# Nanobody substitutions at the interface with an alphaproteobacterial oxidoreductase

The starting design was a 119-residue nanobody (VHH) that sat with its three binding loops, CDR1 to CDR3, against a largely helical face of an oxidoreductase from Alphaproteobacteria. All complexes were computed models, and the binding outcomes were predicted from them rather than measured.

Target sequence: MTVIVTDTGFAPDDWTEGFVALGAANDAEALDVPSDADPNQIPICDGLHMVRIDFPSSADGRGFTIARALRLRGYTGRLRARGHVLADQYAMARRCGFDEVEIDASLAKRQPAEQWQFRANWQAHDYQNRLRGAATG

Starting nanobody sequence: ELQLVESGGGLVQAGGSLTVSCAASGDISSDYWLGWSRQAPGKERELVAEIIPFGGLVYADTVKGRFTISRDNAKNTLYLQMNSLKPEDTAMYYCAAESLSPYGSTDHWGQGTQVTVSG

Structure prediction before any mutation:
């Protein structure tokens, strides 16, 4: 069983439409993106609503780069990190532009929701600090 | 408190190259989100390049292929090598470091170094 992590804790996966491997179709609504994908070759069109980026190990940070690049290219849809993402990495995932993290049941048992929510609360403070520092006038 | 000091700015002719440096007062080797931004007169500050934790490199479209961000962890120094410079690259260049911690993130910015590209 997989678990979806958001700022509010653990939830079941609410995405029922499935995922298409990057490059398998031109008009996919949801893409599975491997960690070695070229961020510039990931299509961003109006029909793309979900991107799931694979994390094959917690030491593999390439998915964070892909997510950040997608957001800078203007992707506004849903963005999910799937696989070996640790609770300590949740704040970074959000900072890179991920909306949520998908983990398996064994990782969820080792790192209960409280550990992830602790990182989510610090992201909220982070956002507020940046707004004050920006001196919006 | 981590302090950042930029250096290496100056006047350069179009088509030329320049490297700017950012010396950090402490360890920036891991856990820091490092970056360069720039601000031209009358314009908003814009991202130029960044190194995210784990070493991923991200560049603004306007500088891809011409600029290279790097760091030297032994010297606690962040670099931006700028090649094929254009007059529109003229700006004050700022380095930044962001750390994420259980107590929130902390942004550190330098005072900037001026880069002027003449035609």
């Amino acid at each position: 069983m997989t678990v979806i992590v958001t700022d509010t804790g653990f939830a079941p996966d609410d995405w029922t439409e499935g995922f298409v491997a990057l490059g398998a179709a031109n008009d996919a609504e949801a893409l599975d993106v491997p960690s070695d994908a070229d961020p510039n070759q990931i299509p961003i069109c109006d029909g793309l609503h979900m991107v799931r980026i694979d994390f094959p190990s917690s030491a593999d940070g390439r998915g964070f780069t892909i997510a950040r690049a997608l957001r800078l290219r203007g992707y506004t849809g849903r963005l999910r990190a799937r696989g070996h993402v640790l609770a300590d990495q949740y704040a970074m995932a959000r900072r890179c532009g991920f909306d949520e993290v998908e983990i398996d049941a064994s990782l969820a048992k080792r790192q209960p929701a409280e550990q992830w929510q602790f990182r989510a609360n610090w992201q909220a403070h982070d956002y507020q600090n940046r707004l004050r520092g920006a001196a919006t006038g | 408190e981590l302090q950042l000091v930029e250096s290496g700015g100056g006047l350069v002719q179009a088509g030329g190259s320049l490297t700017v440096s950012c010396a950090a007062s402490g360890d920036i080797s891991s856990d820091y989100w490092l970056g360069w931004s720039r601000q031209a007169p009358g314009k908003e500050r814009e991202l130029v390049a960044e190194i995210i934790p784990f070493g991923g490199l991200v560049y603004a479209d306007t500088v891809k292929g011409r600029f290279t961000i790097s760091r030297d962890n032994a010297k606690n120094t962040l670099y931006l090598q700028m090649n094929s410079l254009k007059p529109e690259d003229t700006a004050m260049y700022y380095c930044a470091a962001e750390s994420l911690s259980p107590y929130g993130s902390t942004d550190h910015w330098g005072q900037g170094t001026q880069v002027t590209v003449s035609g």

Residues are numbered sequentially along each chain, not by an antibody scheme.

In CDR1, Trp33 lay against target Arg68, Arg95 and Cys96. In CDR2, Ile52, Pro53 and Phe54 covered a mostly nonpolar patch around target Phe64 and Met92, while Val58 touched target Arg68 and Glu50 formed a salt bridge with it. In CDR3, Glu98 paired with target Arg95 and Arg130, and Asp107 also paired with Arg130. The same loop's Leu100, Pro102 and Tyr103 met target Met92, Phe118 and Trp122, respectively. From the framework, Leu47 rested on target Leu72 and Lys64 hydrogen-bonded to target Asn40.

## 1. Pro102→Tyr

The CDR3 substitution Pro102→Tyr reduced predicted binding. Proline had rested against target Phe118, and the tyrosine variant could not be placed reliably on the target. The larger side chain may have fitted poorly, or the loop may have needed proline's restricted backbone. The starting design was kept.

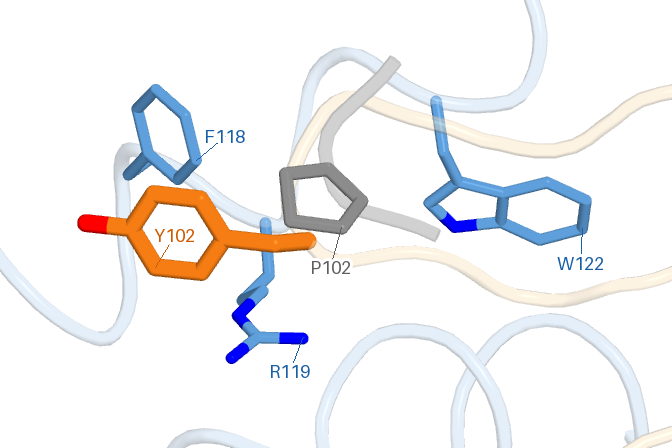
Pro102→Tyr is shown with the old side chain in gray, the new one in orange, and target Phe118, Arg119 and Trp122 in blue. Dashes in these pictures mark polar contacts in a single prediction; the text counts only contacts that most of the models share.

## 2. Ile52→Leu and Asp107→Lys

Together, Ile52→Leu in CDR2 and Asp107→Lys in CDR3 improved predicted binding. The nanobody shifted, and its residue 52 stayed on target Phe64 while exchanging Thr65 for Arg68. Its residue 107 lost the salt bridge to target Arg130 and brought a positive charge near target Arg95. That would ordinarily be unfavorable, so the contacts did not explain the gain. Both substitutions were carried forward.

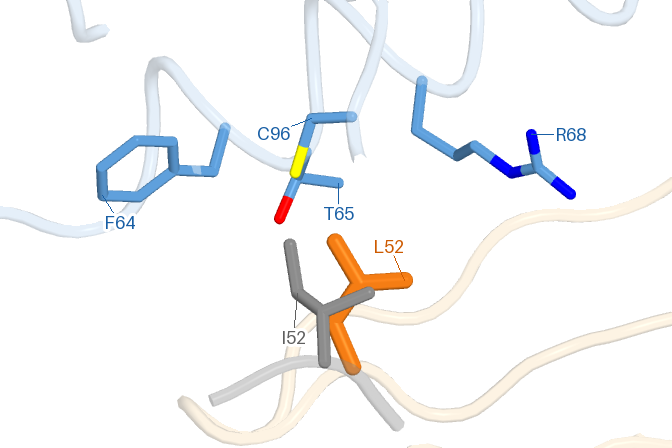
Ile52→Leu is shown with target Phe64, Thr65, Arg68 and Cys96.

## 3. Gly56→Ser and Leu100→Val

With Gly56→Ser in CDR2 and Leu100→Val in CDR3, predicted binding was greatly reduced. Gly56 had only grazed target Thr65, whereas Leu100 had lain against target Ala91 and Met92. The variant had no dependable pose. The shorter valine may have failed to reach that nonpolar surface, or serine may have disturbed a turn suited to glycine. Neither was retained.

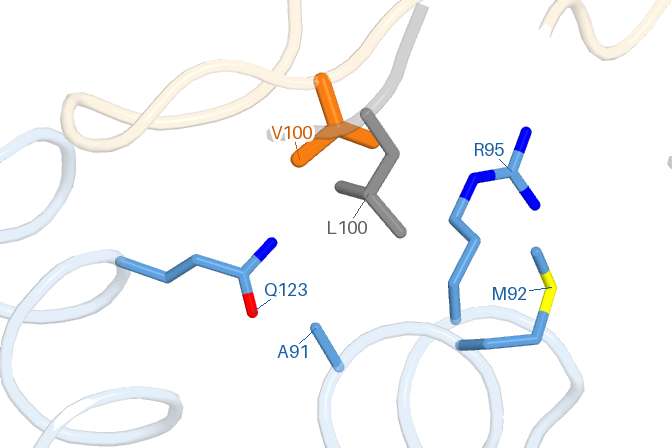
Leu100→Val is shown with target Ala91, Met92, Arg95 and Gln123, with the variant overlaid on the earlier pose.

## 4. Pro53→Arg and Val58→Ile

Combining Pro53→Arg and Val58→Ile in CDR2 sharply reduced predicted binding. Pro53 had contacted target Met92, and Val58 had contacted target Arg68 and Leu72. No trustworthy arrangement emerged for the variant. Either a long, charged side chain at a nonpolar contact or extra bulk at position 58 could have been responsible. The pair was discarded.

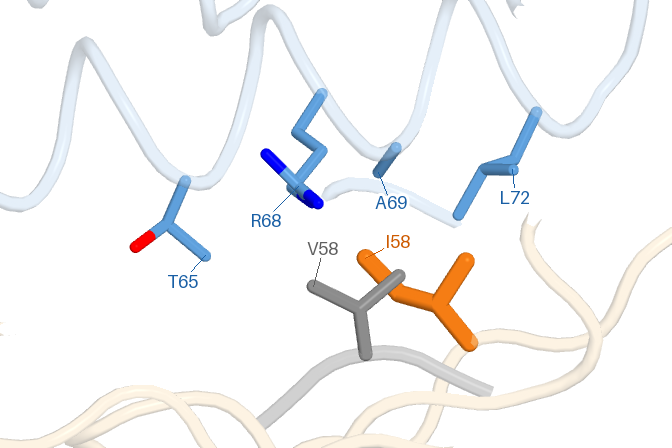
Val58→Ile is shown beside target Thr65, Arg68, Ala69 and Leu72.

## 5. Val58→Tyr

Val58→Tyr in CDR2 greatly reduced predicted binding on its own. Valine had fitted against the target helix at Arg68 and Leu72, but with tyrosine the nanobody's placement became uncertain. The space against this helix was probably too shallow for an aromatic ring, and valine stayed.

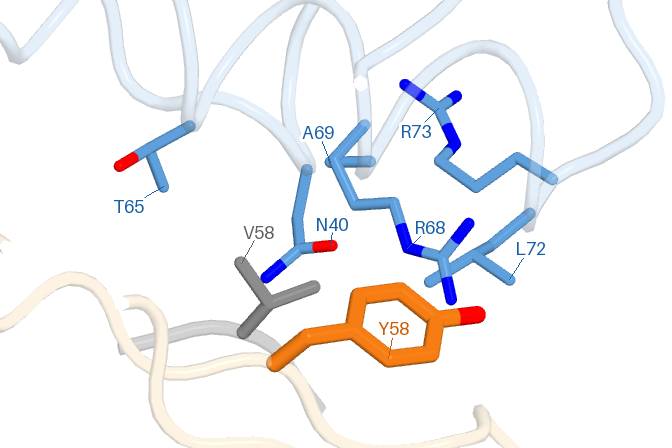
Val58→Tyr is shown with target Asn40, Thr65, Arg68, Ala69, Leu72 and Arg73.

## 6. Glu98→Gln and Pro102→Gln

After Glu98→Gln and Pro102→Gln in CDR3, predicted binding was reduced. The pose moved, and nanobody residue 98 lost its salt bridge to target Arg95 without finding another stable partner. Residue 102 traded a faint contact with target Phe118 for one with Trp122. Glutamine resembles glutamate in size but lacks its charge, making the lost ion pair a plausible cause, although removing proline could also have mattered. Neither change was kept.

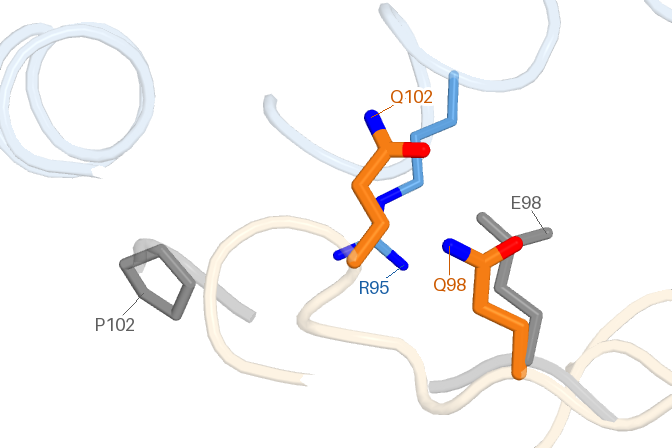
Glu98→Gln and Pro102→Gln are shown with target Arg95, with the earlier nanobody overlaid on the new pose.

## 7. Ser101→Tyr and Pro102→Asp

The neighboring CDR3 substitutions Ser101→Tyr and Pro102→Asp reduced predicted binding. Serine had made no lasting contact, while Tyr101 brushed target Asp88, Ala91 and Arg119. Asp102 replaced proline's light touch on target Phe118 with a backbone hydrogen bond to target Arg95. However, the nanobody shifted, separating its Leu100 from target Ala91 and its Lys107 from target Arg95. The new contacts and the eased repulsion apparently did not offset the disturbance to the loop, and the variant was dropped.

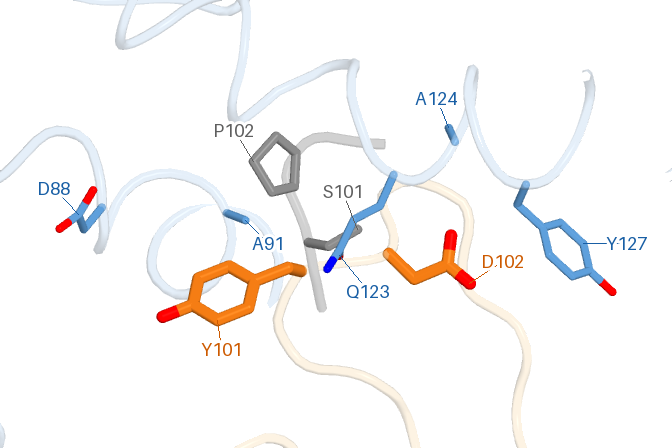
Ser101→Tyr and Pro102→Asp are shown with target Asp88, Ala91, Gln123, Ala124 and Tyr127, with the earlier nanobody overlaid on the new pose.

## 8. Trp33→Phe

Trp33→Phe in CDR1 greatly improved predicted binding. Phenylalanine kept tryptophan's contacts with target Met92, Arg95 and Cys96 but no longer reached Arg68. The pose adjusted, and nanobody Glu98 now nestled against target Arg95 in addition to forming its salt bridge. The smaller ring may have let the surfaces seat more closely while preserving aromatic contact. This variant became the best design so far.

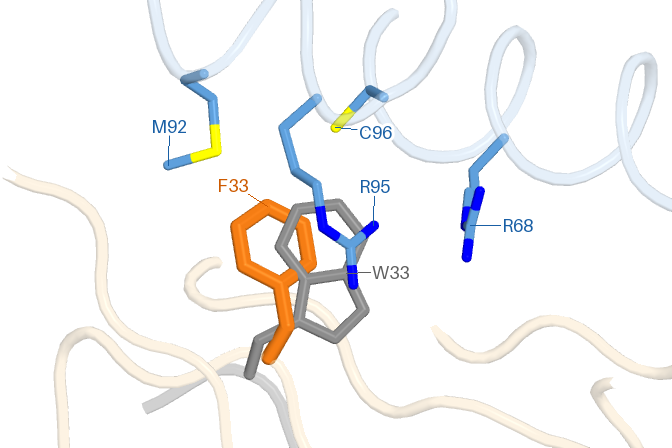
Trp33→Phe is shown among target Arg68, Met92, Arg95 and Cys96.

## 9. Asp31→Ala, Leu34→Val and Leu52→Ile

Asp31→Ala and Leu34→Val in CDR1, with Leu52→Ile in CDR2, left predicted binding essentially unchanged. Neither CDR1 position engaged the target consistently, before or after. Ile52 kept target Phe64 and Thr65 but lost Arg68, and nanobody Phe54 gained target Ala59. The main nonpolar contacts thus survived, consistent with the neutral result. The substitutions were not adopted.

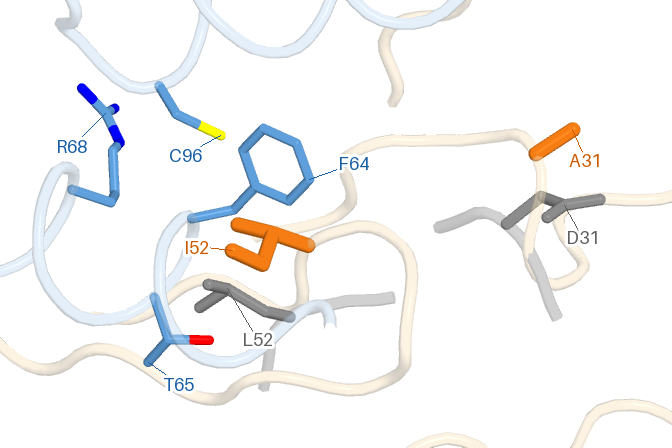
Leu52→Ile and Asp31→Ala are shown with target Phe64, Thr65, Arg68 and Cys96.

## 10. Leu52→Ile

With Leu52→Ile alone, predicted binding was about the same, and leucine remained. Both isomers covered target Phe64 and Thr65, so leucine's additional reach to target Arg68 appeared to matter little. This suggested that Asp107→Lys had contributed to the gain in trial 2, although that comparison had been made with tryptophan at nanobody position 33.

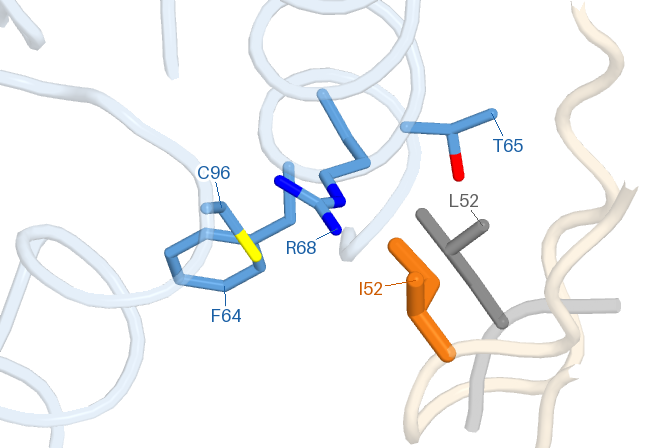
Leu52→Ile is shown beside target Phe64, Thr65, Arg68 and Cys96.

## 11. Val58→Leu

Val58→Leu in CDR2 caused a large reduction in predicted binding. Valine had touched target Arg68, Ala69 and Leu72; leucine lost Leu72 and reached Pro39 and Thr65 as the pose shifted. Nanobody Leu47, Phe54 and Lys64 parted from target Leu72, Gly61 and Asn40, respectively. Nanobody Phe33 gained target Arg68 and Tyr59 made a backbone hydrogen bond to target Asn40, but nanobody Asp61 approached the similarly charged target Asp38.

As with tyrosine, a side chain larger than valine seemed to unseat the surrounding interface. Valine was retained.

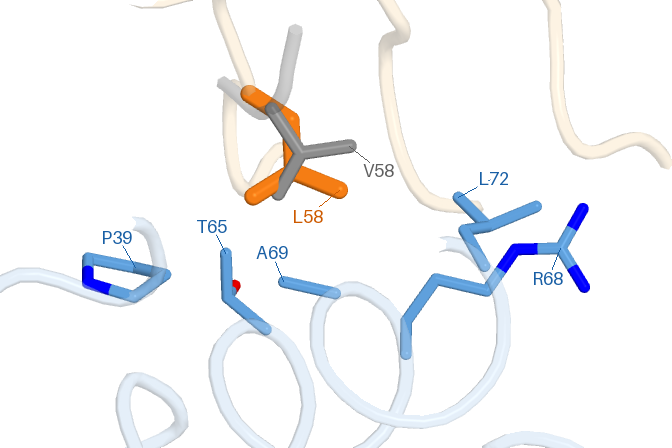
Val58→Leu is shown with target Pro39, Thr65, Arg68, Ala69 and Leu72.

## 12. Glu98→Pro

Glu98→Pro in CDR3 strongly reduced predicted binding. Glutamate had lain against target Arg95 and paired with its charge, whereas proline made no persistent contact. In the altered pose, nanobody Leu52 left target Phe64, Leu100 left target Ala91, and Lys107 moved away from target Arg95. Together with trial 6, this pointed to a need for negative charge here, though proline may also have distorted the backbone. Glutamate stayed.

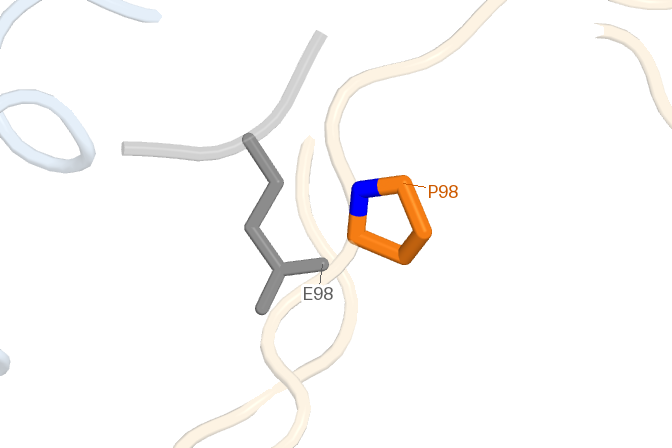
Glu98→Pro is shown with the earlier nanobody overlaid on the new pose and no target residue close enough to draw.

## 13. Gly104→Val

Following Gly104→Val in CDR3, predicted binding was effectively unchanged. Glycine had skimmed target Trp122, while valine had no regular partner. Nanobody Ser105 gained contact and a backbone hydrogen bond with target His125, and nanobody Lys64 moved away from the positive charge of target Arg73. These seemingly favorable changes brought no clear benefit, and glycine was kept.

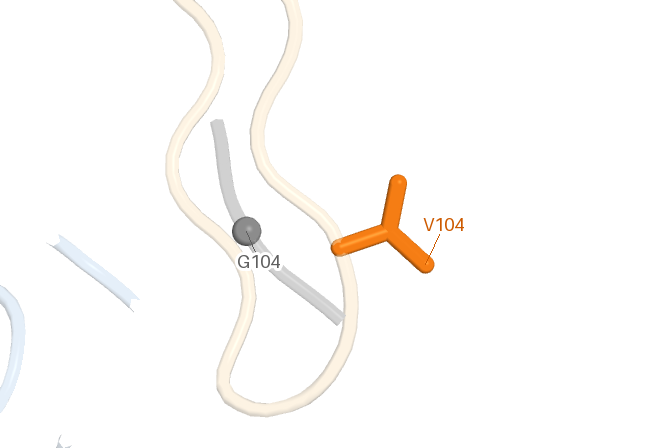
Gly104→Val is shown with the earlier nanobody superimposed on the new pose and no target residue within drawing range.

## 14. Phe33→Tyr, Phe54→Leu and Tyr59→Phe

Phe33→Tyr in CDR1, combined with Phe54→Leu and Tyr59→Phe in CDR2, greatly reduced predicted binding. Phe33 had contacted target Met92, Arg95 and Cys96, Phe54 had covered target Gly61 and Phe64, and Tyr59 had just reached target Leu72. The variant could not be positioned with confidence. Burying a hydroxyl at position 33 or losing the flat ring at position 54 could have been costly, but the effects were not separable. All three were discarded.

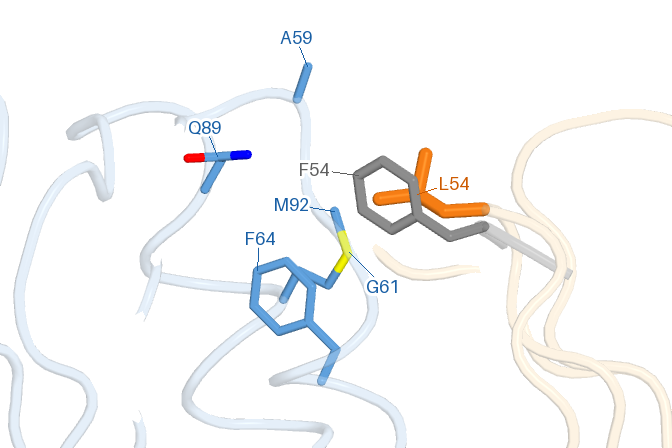
Phe54→Leu is shown with target Ala59, Gly61, Phe64, Gln89 and Met92.

## 15. Glu50→Gln, Gly56→His and Tyr103→Trp

With Glu50→Gln and Gly56→His in CDR2 and Tyr103→Trp in CDR3, predicted binding was sharply reduced. Glu50 had formed salt bridges with target Arg68 and Arg95, while Gly56 and Tyr103 had lightly touched target Thr65 and Trp122, respectively. No reliable pose resulted. Neutralizing the acid between the arginines was a plausible cause, but the larger side chains may also have interfered, and Gly56 had been replaced in trial 3 as well. None was carried forward.

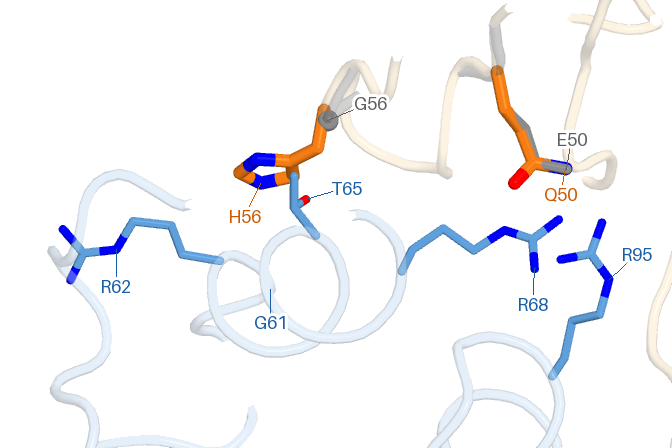
Gly56→His and Glu50→Gln are shown with target Gly61, Arg62, Thr65, Arg68 and Arg95, with the variant overlaid on the earlier pose.

## 16. Tyr32→Asp, Leu52→Ile and Leu57→Ile

Tyr32→Asp in CDR1, together with Leu52→Ile and Leu57→Ile in CDR2, improved predicted binding. Nanobody residue 32 made no stable contact in either form, and residue 57 still only grazed target Thr65. Ile52 lost target Arg68 and Phe54 gained target Ala59, but both changes had occurred without benefit in trial 9. Because Leu52→Ile alone had been neutral, the gain probably involved Asp32, Ile57 or both, in a way the contacts did not reveal. All three were retained.

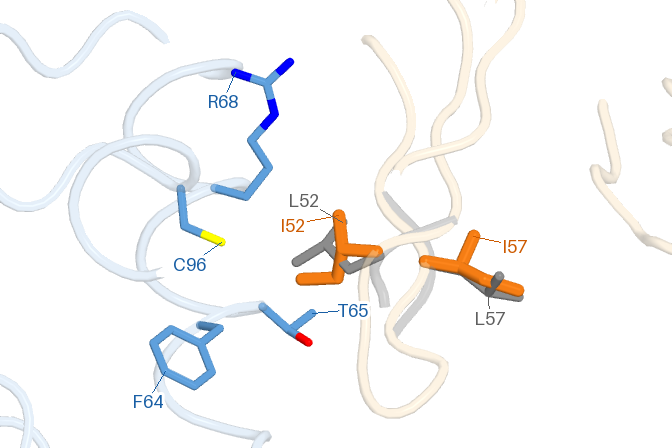
Leu52→Ile and Leu57→Ile are shown with target Phe64, Thr65, Arg68 and Cys96, with the earlier nanobody overlaid on the new pose.

## Final design and the target's preferences

The design from trial 16 was the best overall: ELQLVESGGGLVQAGGSLTVSCAASGDISSDDFLGWSRQAPGKERELVAEIIPFGGIVYADTVKGRFTISRDNAKNTLYLQMNSLKPEDTAMYYCAAESLSPYGSTKHWGQGTQVTVSG

It differed from the start by Tyr32→Asp, Trp33→Phe, Leu57→Ile and Asp107→Lys. Its predicted binding was greatly improved over the starting design, and its interface was modeled with confidence.

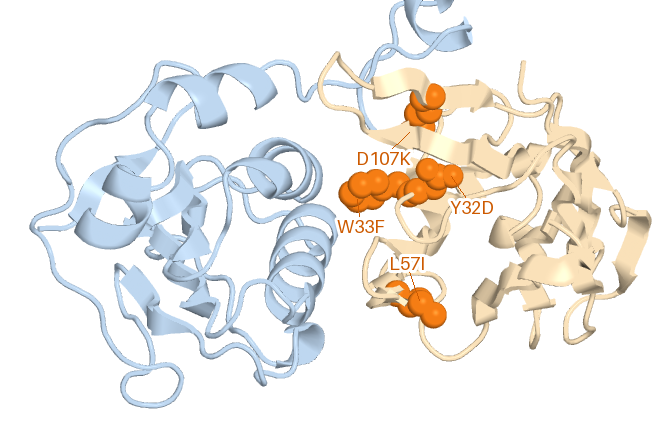
The final complex is shown with the target in pale blue, the nanobody in pale orange, and side chains differing from the start as orange spheres.

The predictions favored a binder that combined well-placed acids with closely fitted nonpolar side chains. Binder Glu50 paired with target Arg68 and Arg95, and Glu98 with target Arg95. Phenylalanine at binder position 33, against target Arg95 and Cys96, gave the only improvement traced to a single substitution. Isoleucine or leucine served about equally at position 52, while binder Pro53, Phe54 and Leu100 covered the surface around target Phe64 and Met92, although they were never varied alone.

The predictions most clearly disfavored enlarging binder Val58 against the target helix, putting proline at position 98, and putting tyrosine at position 102. Every other variant that replaced binder Glu50, Gly56, Glu98 or Pro102 also fared worse, though always with accompanying changes. On this evidence, the models favored keeping the glutamates, the loop glycine at 56 and the prolines, with a compact valine at 58 and a modest aromatic ring at 33.